The target is a DUF3060 domain-containing protein from Sphingomonadales.

Target sequence: MRLIRRVTVMAVAAVGLASLSAYAQDSFQGAGQNSQLDCAGKSAEIVGADNDLVITGACQRLEIQGASNRIRVDMAKNGIIEVTGASNTIHWTTPDGSRPRLRVTGAANRISGKAR

Starting antibody Fv, numbered sequentially along each chain: VH: QVQLTESGPGLVAPSQSLSITCTVSGFSLTNYDAHWVRQPPGKGLEWLVVIDDEDYKLYNSALKSRLSISKDNSKSQVFLKMNSLQTDDTAMYYCARQRKTAYWGQGTTLTVSS VL: DIELTQSPATLSVTPGDSVSLSCRASQSILFALHWYQQKSHESPRLLIKYSSIRESGIPSRFSGSGSGTDFTLSINSVETEDFGMYFCQQIYSSTRTFGGGTKLEIK

Predicted starting complex, target first:
Amino acid sequence: MRLIRRVTVMAVAAVGLASLSAYAQDSFQGAGQNSQLDCAGKSAEIVGADNDLVITGACQRLEIQGASNRIRVDMAKNGIIEVTGASNTIHWTTPDGSRPRLRVTGAANRISGKAR
Amino acid sequence: QVQLTESGPGLVAPSQSLSITCTVSGFSLTNYDAHWVRQPPGKGLEWLVVIDDEDYKLYNSALKSRLSISKDNSKSQVFLKMNSLQTDDTAMYYCARQRKTAYWGQGTTLTVSS
Amino acid sequence: DIELTQSPATLSVTPGDSVSLSCRASQSILFALHWYQQKSHESPRLLIKYSSIRESGIPSRFSGSGSGTDFTLSINSVETEDFGMYFCQQIYSSTRTFGGGTKLEIK
């Protein structure tokens, strides 16, 4: 499975005009891919396995459902990372090194980070 | 092209230790994981252990007390050690890269016998 | 640990038959499943990755499907070189466990 799209577009939100595009999030579904995503100051959703992802754009929310993903993510201050799955490795950065809020379900997930 | 090659002792007495080496080429151990998998004669595949690109290690829980894994990135080598060998440890031992596309070595046979 | 149950244990067929092999996971593994063929005295050969993606060089008679807990490997019109063992492997967790295998043999 491959990256479906790079720009987060909620189908209803995109049809619902420019105001709904302000709530769009980048969405990725894939397996074994090397990809770069841009949160554009909003959110990213990752579904998949064995992906190597670089996620830029000061994400307010990162959601991961999957396994064995290797993710490097630029998080906004006071952002949240949610992980459901197993054996994911997430390296976050924030402007000042402050830690995102973490919600982690599953086994063997590793989440660490530092100042950019 | 990706290649993995196992080398080991062949025959070992019970209660001794297994040491086998996997030499890899065509990829870097700083970017990929390495797994050990064994197969007793006429039986299925049993996953043993992984070491990832950041030296994180996970072990088969039933064998964890007897297993260790390490690597030398500069020599492109992965090392498996198993202690307290018994006759039912007799198997073909494979090293493998399992991330993205799977690649397997040809395996090395271990016989544990008096 | 995630258990994979393959069925049937043995499948006896005549060349030209079409067959399906099952692999069931003890918990959802999304699409994170590989299928291998293994012939006597050989290393496993990757057939299908991530449930449904055929590996380069694998004949089009092989296909895979499923997600979650139930997965199928299909072989349309079995050829004589297809007899051997078939294993599924979950790649959902780093522990990478295998199913017990299905033997495909000539009837």
């Amino acid at each position: 499975m491959r990256l479906i799209r790079r720009v987060t577009v909620m189908a209803v939100a995109a049809v619902g005009l420019a105001s709904l595009s302000a709530y769009a999030q980048d969405s990725f579904q894939g397996a074994g891919q090397n990809s770069q995503l841009d949160c554009a100051g909003k959110s990213a959703e990752i579904v998949g396995a064995d992906n190597d992802l670089v996620i830029t754009g000061a994400c307010q929310r990162l959601e991961i459902q999957g396994a064995s993903n290797r993710i490097r993510v630029d998080m906004a201050k006071n952002g949240i990372i949610e992980v459901t799955g197993a054996s994911n490795t997430i390296h976050w950065t924030t402007p000042d090194g402050s830690r995102p809020r973490l919600r982690v379900t599953g086994a063997a997930n590793r989440i660490s980070g530092k100042a950019r | 092209q990706v290649q993995l090659t196992e080398s080991g002792p062949g025959l070992v007495a019970p209660s001794q230790s297994l040491s086998i080496t996997c030499t890899v080429s065509g990829f870097s151990l700083t970017n990929y994981d390495a797994h050990w998998v064994r197969q007793p004669p006429g039986k299925g595949l049993e996953w043993l252990v992984v070491i990832d690109d950041e030296d994180y290690k996970l072990y088969n829980s039933a064998l964890k007390s007897r297993l260790s894994i390490s690597k030398d990135n500069s020599k492109s080598q992965v090392f498996l050690k198993m202690n307290s060998l018994q006759t039912d440890d007799t198997a073909m031992y494979y090293c493998a890269r399992q991330r993205k596309t799977a690649y397997w070595g040809q395996g090395t046979t271990l016989t544990v016998s008096s | 640990d995630i258990e994979l149950t393959q069925s049937p244990a043995t499948l006896s067929v005549t060349p030209g038959d079409s067959v399906s092999l099952s692999c069931r996971a003890s918990q959802s593994i999304l699409f994170a499943l590989h299928w291998y063929q293994q012939k006597s005295h050989e290393s496993p050969r990757l057939l299908i990755k991530y449930s449904s993606i055929r590996e380069s060089g694998i004949p089009s008679r092989f296909s895979g499907s499923g997600s979650g807990t139930d997965f199928t490997l299909s072989i349309n019109s079995v050829e004589t070189e297809d007899f051997g063992m078939y294993f599924c492997q979950q790649i959902y967790s780093s522990t990478r466990t295998f199913g017990g295998g299905t033997k495909l043999e000539i009837k």

All structures and binding outcomes here are computed predictions, not measurements.

The first variant is heavy-chain Y56→F, at a CDR-H2 tyrosine that packs against target R110. The substitution is predicted to be harmless, and the starting design remains the incumbent. Phenylalanine rests against the same arginine, which suggests that the hydroxyl contributes little.

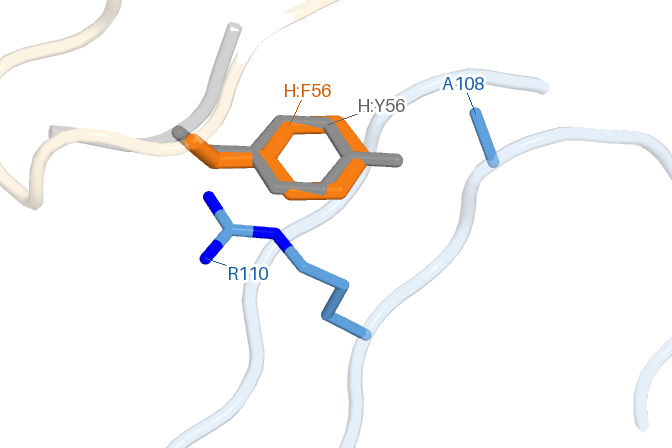
Heavy-chain Y56→F beside target A108 and R110, with the old side chain in gray, the new one in orange and target residues in blue. Here and below, any dashes link polar atoms that lie close in one sampled model; the text counts only contacts that most of the models share.

Light-chain I91→L alters a CDR-L3 residue that only grazes target A49, D50, A67 and S68. The modelled interaction stays about the same, so the incumbent stands. Leucine just brushes A67 and S68, and neither isomer seems to reach far enough to matter.

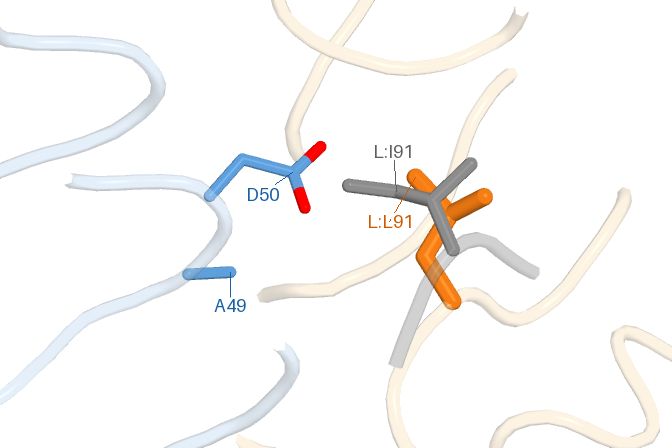
Light-chain I91→L near target A49 and D50.

Heavy-chain D53→P/R99→K comes with light-chain I91→L/S94→D. Heavy-chain D53 forms a salt bridge with target R70, and light-chain S94 hydrogen-bonds to target S87. Heavy-chain R99, in CDR-H3, pairs with target D50 and D52 and hydrogen-bonds to the backbone of D50, N51 and S68.

The combination is expected to reduce affinity sharply and is dropped. Lysine keeps both salt bridges but none of those backbone bonds, and proline cannot pair with R70. New salt bridges, including light-chain D94 to target R110, do not compensate. Losing arginine's many hydrogen-bond donors is a plausible cause, though it is not tested alone.

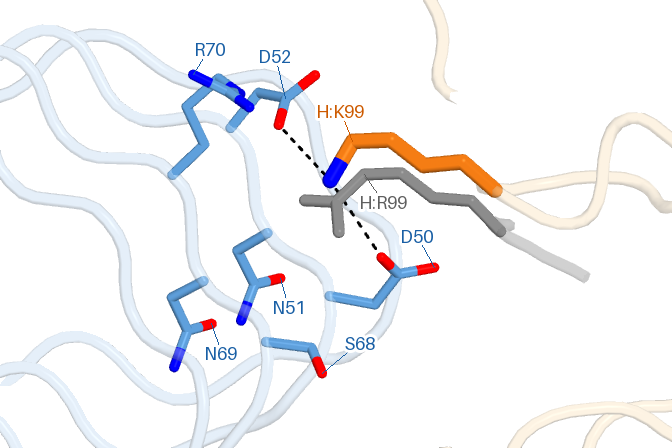
Heavy-chain R99→K with target D50, N51, D52, S68, N69 and R70.

Heavy-chain Y56→F returns alongside light-chain I91→F/Y92→D/S93→D. Light-chain Y92 lies against target A67, G85 and A86 and makes a backbone hydrogen bond to S68, while its neighbor S93 hardly reaches the target. Predicted affinity is essentially unchanged, and the variant is not kept. Light-chain F91 gains packing on target A49, but the aspartates make only glancing contact and light-chain S94 loses its bonds to target S87. Gains and losses may cancel.

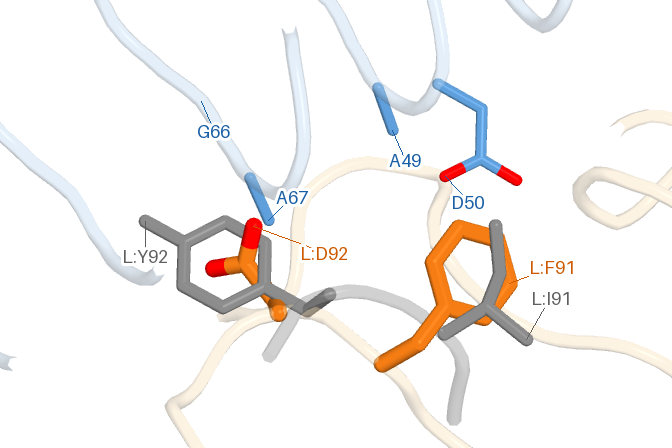
Light-chain Y92→D/I91→F near target A49, D50, G66 and A67, with the old binder laid onto the new pose.

Heavy-chain D52→N takes the charge off a CDR-H2 residue that forms a salt bridge with target R110. The modelled interaction gets weaker, and the aspartate stays. Asparagine is nearly the same size yet scarcely contacts R110, so the negative charge is probably what counts.

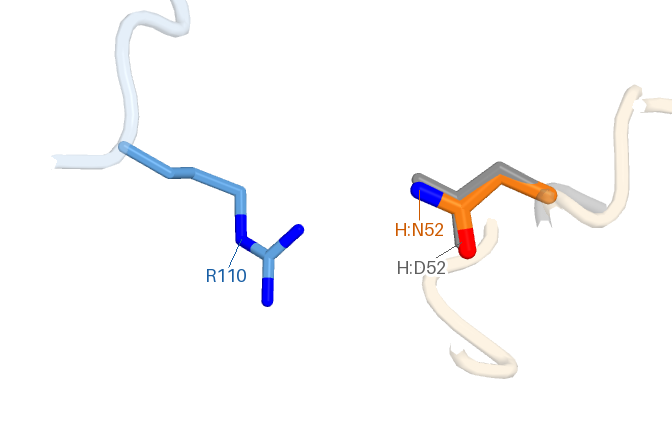
Heavy-chain D52→N beside target R110.

Next is heavy-chain D53→W with light-chain I91→L/S93→G/R96→Y. This replaces two salt-bridging residues: heavy-chain D53, paired with target R70, and light-chain R96, paired with target D50. The set is predicted to be harmless, but does not displace the incumbent. Tryptophan lies across target R70 and T89, and the new tyrosine hydrogen-bonds to target S87 as light-chain S94 lets go of it. Neither salt bridge appears essential when other contacts take over.

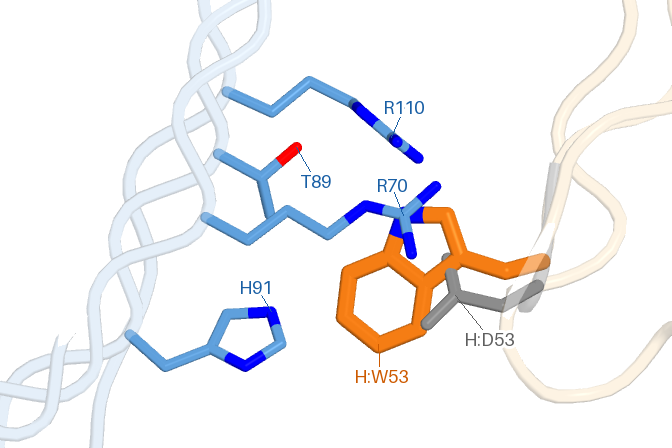
Heavy-chain D53→W with target R70, T89, H91 and R110.

Heavy-chain D53→W/Y56→F is then combined with light-chain A32→V/I91→L. The newly varied residue, A32 in CDR-L1, sits at the very edge of contact with target A49. This variant is expected to enhance affinity, and it becomes the incumbent with all four substitutions.

Valine packs on target A49, and tryptophan again covers R70 and T89. Heavy-chain L58 reaches target A108, while light-chain S94 loses its bonds to target S87. Since Y56→F and I91→L are each neutral alone, added packing from valine and tryptophan is a reasonable explanation, but neither is isolated.

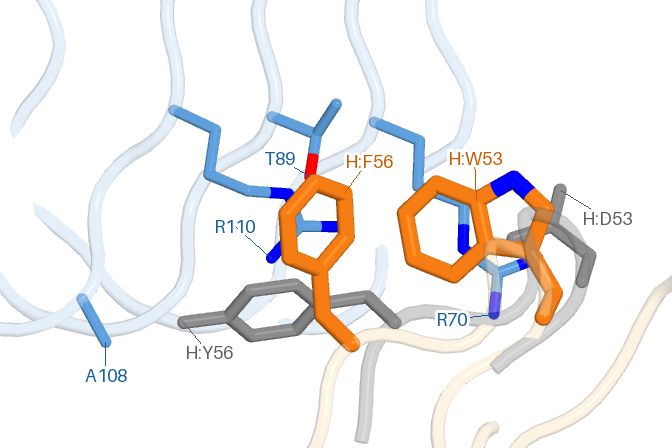
Heavy-chain D53→W/Y56→F with target R70, T89, A108 and R110.

Light-chain R96→H shortens a CDR-L3 residue that, in this incumbent, hydrogen-bonds to target S68. The modelled interaction gets stronger, and the histidine is carried forward. It makes no lasting target contact itself. Instead, heavy-chain R99 gains a hydrogen bond to target S68, heavy-chain K100 adds one to target D50, and light-chain L30 meets target T84, while some light-chain packing on target A31 and A49 disappears. Removing the long arginine may let the loops settle differently.

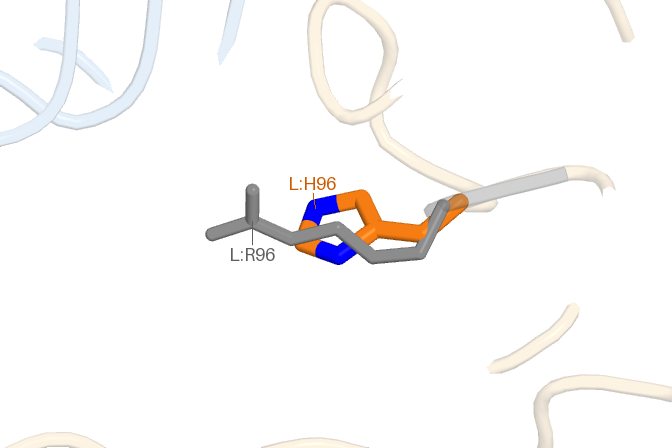
Light-chain R96→H, with the old binder laid onto the new pose and no target residue close enough to draw.

Heavy-chain K100→H changes a CDR-H3 lysine that pairs with target D52 and hydrogen-bonds to N34 and the backbone of G32 and D50. It is predicted to be harmful, so lysine is retained. Histidine packs on G32 and D50 and keeps a bond to the D50 backbone, but loses D52 and N34. A shorter, mostly neutral ring probably cannot serve a site suited to a long side chain with a positive tip.

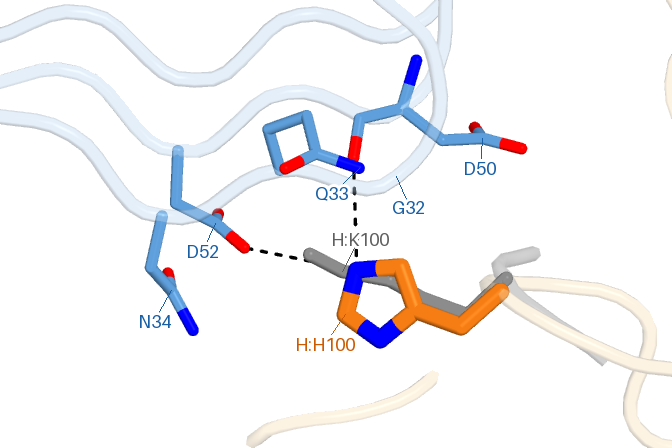
Heavy-chain K100→H with target G32, Q33, N34, D50 and D52.

Heavy-chain N31→S/T101→R is joined by light-chain S93→G/S94→F. Heavy-chain N31 makes a backbone hydrogen bond to target R70, T101 has no stable contact, and both light-chain serines now only skim target A107. Together these are predicted to be helpful, and all four enter the incumbent. Light-chain F94 packs on target A107 and A108, while contacts at the other three positions are unchanged. An aromatic ring covering two small nonpolar residues is the likeliest source of the gain, though it is not tested separately.

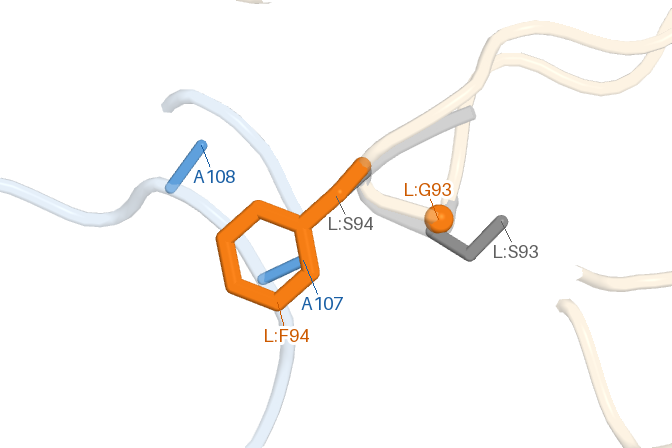
Light-chain S94→F/S93→G beside target A107 and A108.

Heavy-chain W53→D/E54→D accompanies light-chain V32→A/R54→L. The tryptophan covers target R70 and T89, and the glutamate bonds to target H91 and R110. The valine now rests on target A67, and the arginine makes no regular contact. The modelled interaction gets much weaker, and the incumbent is kept.

The two aspartates form salt bridges with R70 and R110, but the T89 and H91 contacts vanish and alanine falls short of A67. Heavy-chain D33 also loses its salt bridge to target R70. Charge pairing alone apparently cannot replace the lost packing, although the blame cannot be divided among the four.

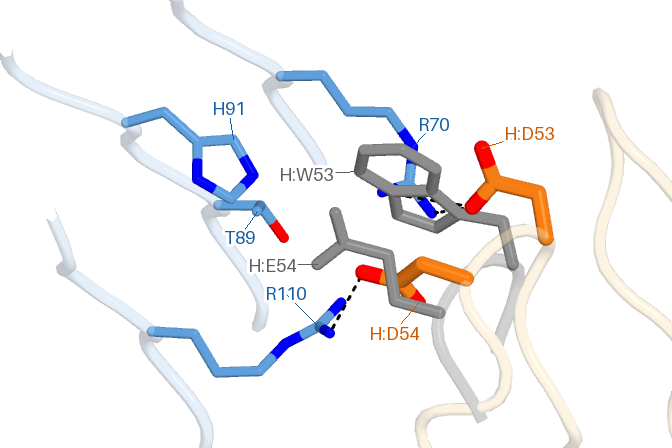
Heavy-chain W53→D/E54→D with target R70, T89, H91 and R110.

Another variant has heavy-chain S31→A and light-chain F31→W/Y50→F/I53→P. Heavy-chain S31 bonds to target R70 through its backbone. Light-chain F31 lies on target G48 and G66, Y50 packs on target A49 and D50 and hydrogen-bonds to D50, and I53 grazes target A31. Affinity is expected to fall, and none of these is adopted. The backbone bond survives and tryptophan adds packing on A49, but phenylalanine cannot hydrogen-bond to D50. That missing hydroxyl is one suspect.

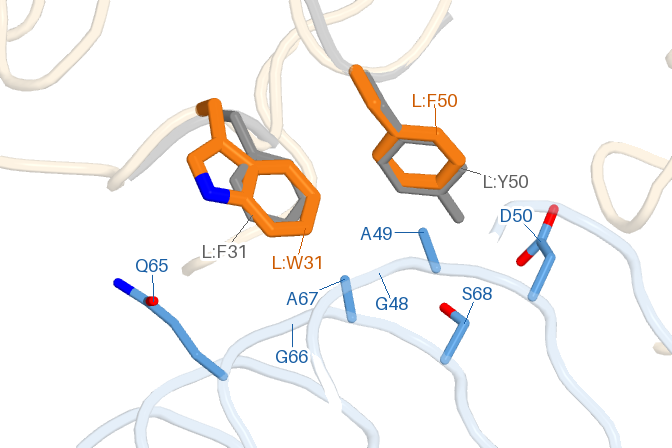
Light-chain F31→W/Y50→F with target G48, A49, D50 and Q65 through S68.

Heavy-chain E54→L replaces the CDR-H2 glutamate that hydrogen-bonds to target H91 and pairs with R110. The substitution is predicted to be harmless, and the incumbent stays. Leucine gives up both bonds and only brushes target T89. Heavy-chain D52 also pairs with R110, which may make a second acid dispensable.

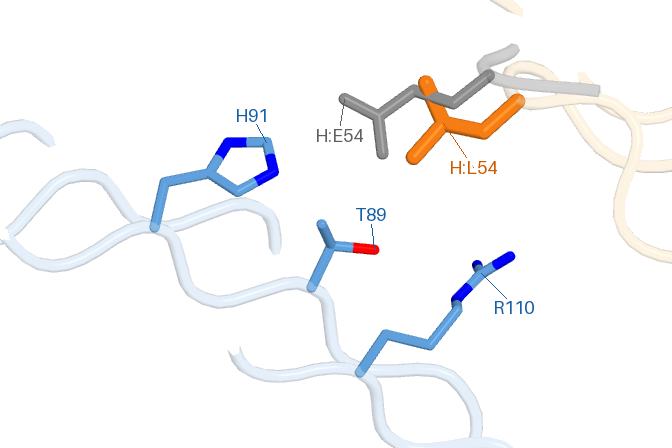
Heavy-chain E54→L near target T89, H91 and R110.

Heavy-chain Y32→W/E54→R is tried with light-chain F31→E/E55→K. Heavy-chain Y32 just reaches target R70, and E54 bonds to target H91 and R110. Light-chain F31 covers target G48 and G66, while E55 has no settled contact. The variant is expected to reduce affinity severely and is discarded. No reliable bound arrangement emerges, so contacts cannot explain the result. An arginine facing R110 and an acid on the glycine patch are both chemically plausible problems.

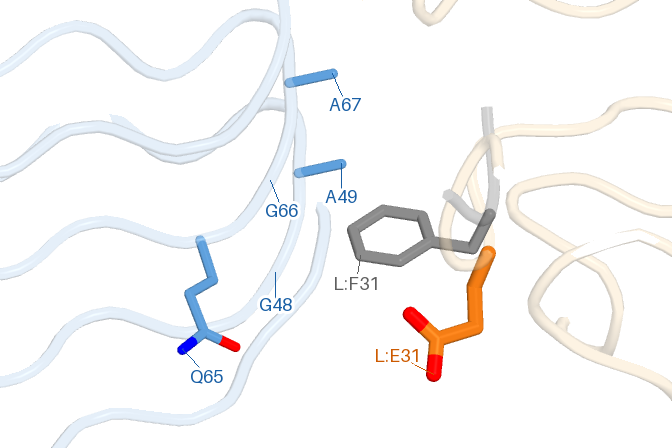
Light-chain F31→E with target G48, A49, Q65, G66 and A67.

Light-chain Y50→L changes only the CDR-L2 tyrosine that packs on target A49 and D50 and hydrogen-bonds to D50. The modelled interaction gets weaker, so tyrosine remains. Leucine holds only A49, and heavy-chain R99 loses a hydrogen bond to target S68, as it does in the variant containing Y50→F. Both results fit a role for the hydroxyl, with the ring possibly contributing too.

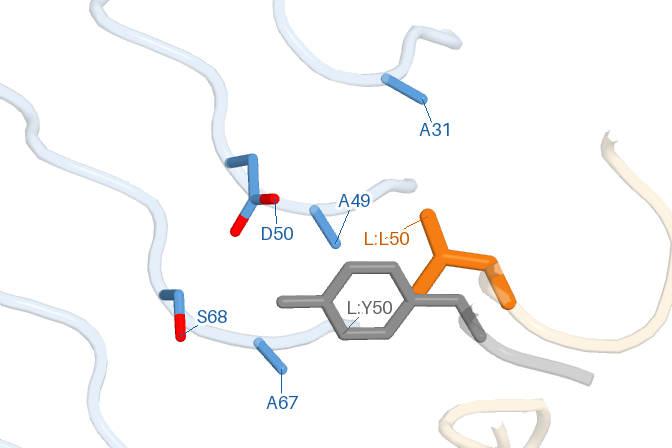
Light-chain Y50→L with target A31, A49, D50, A67 and S68.

Heavy-chain D52→N/L58→F is paired with light-chain L91→G/Y92→R. Heavy-chain D52 bridges to target R110 and L58 packs on target A108. Light-chain L91 grazes target A86, and Y92 now spans target G85, A86 and G106. The combination is predicted to be harmful and is set aside. The salt bridge and the L58 contact disappear, arginine packs only on target A107, and CDR-L1 contacts shift. D52→N is unfavorable alone, so the other three need not be responsible.

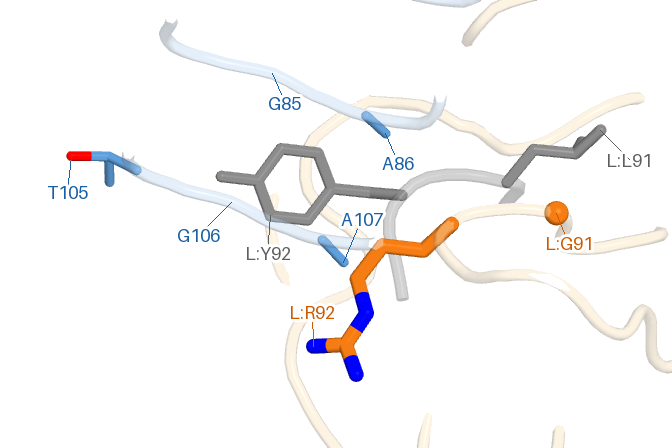
Light-chain Y92→R/L91→G with target G85, A86, T105, G106 and A107.

The best design overall carries heavy-chain N31→S/D53→W/Y56→F/T101→R and light-chain A32→V/I91→L/S93→G/S94→F/R96→H. Its interface is modelled with confidence, and its predicted binding is far stronger than that of the starting design.

Final sequence: VH: QVQLTESGPGLVAPSQSLSITCTVSGFSLTSYDAHWVRQPPGKGLEWLVVIDWEDFKLYNSALKSRLSISKDNSKSQVFLKMNSLQTDDTAMYYCARQRKRAYWGQGTTLTVSS VL: DIELTQSPATLSVTPGDSVSLSCRASQSILFVLHWYQQKSHESPRLLIKYSSIRESGIPSRFSGSGSGTDFTLSINSVETEDFGMYFCQQLYGFTHTFGGGTKLEIK

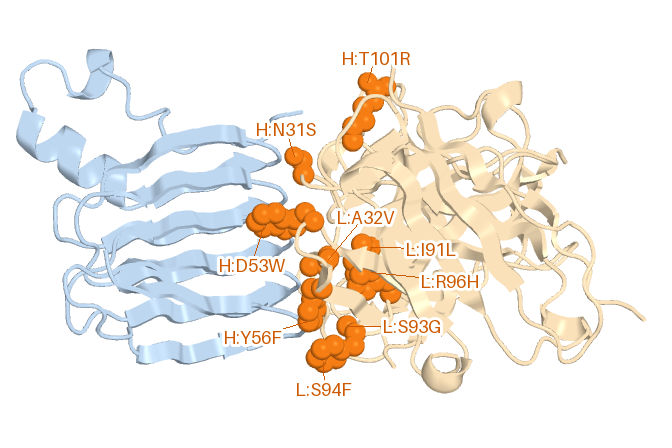
The final complex, with the target in pale blue, the binder in pale orange and side chains that differ from the start as orange spheres.

Against this target, the predictions favor complementary charges at a few sites, with broad packing around them. The region around target D50 and D52 suits long, positive side chains at heavy-chain 99 and 100, plus a tyrosine at light-chain 50. Target R110 calls for an acid at heavy-chain 52, whereas the one at heavy-chain 54 is optional. Single substitutions support lysine at 100, tyrosine at 50 and aspartate at 52, as well as histidine over arginine at light-chain 96.

With less certainty, the predictions favor tryptophan at heavy-chain 53 over target R70 and T89, next to the salt bridge from heavy-chain D33 to R70. They also favor nonpolar cover for the target's glycine- and alanine-rich surface, supplied by light-chain F31, V32, Y92 and F94.

The changes to avoid are neutralizing heavy-chain D52, swapping heavy-chain K100 for histidine and removing the hydrogen-bonding ring of light-chain Y50. Shortening heavy-chain R99, shrinking heavy-chain W53 and light-chain V32, and placing a positive charge opposite target R110 also look risky, though that evidence comes only from combined substitutions.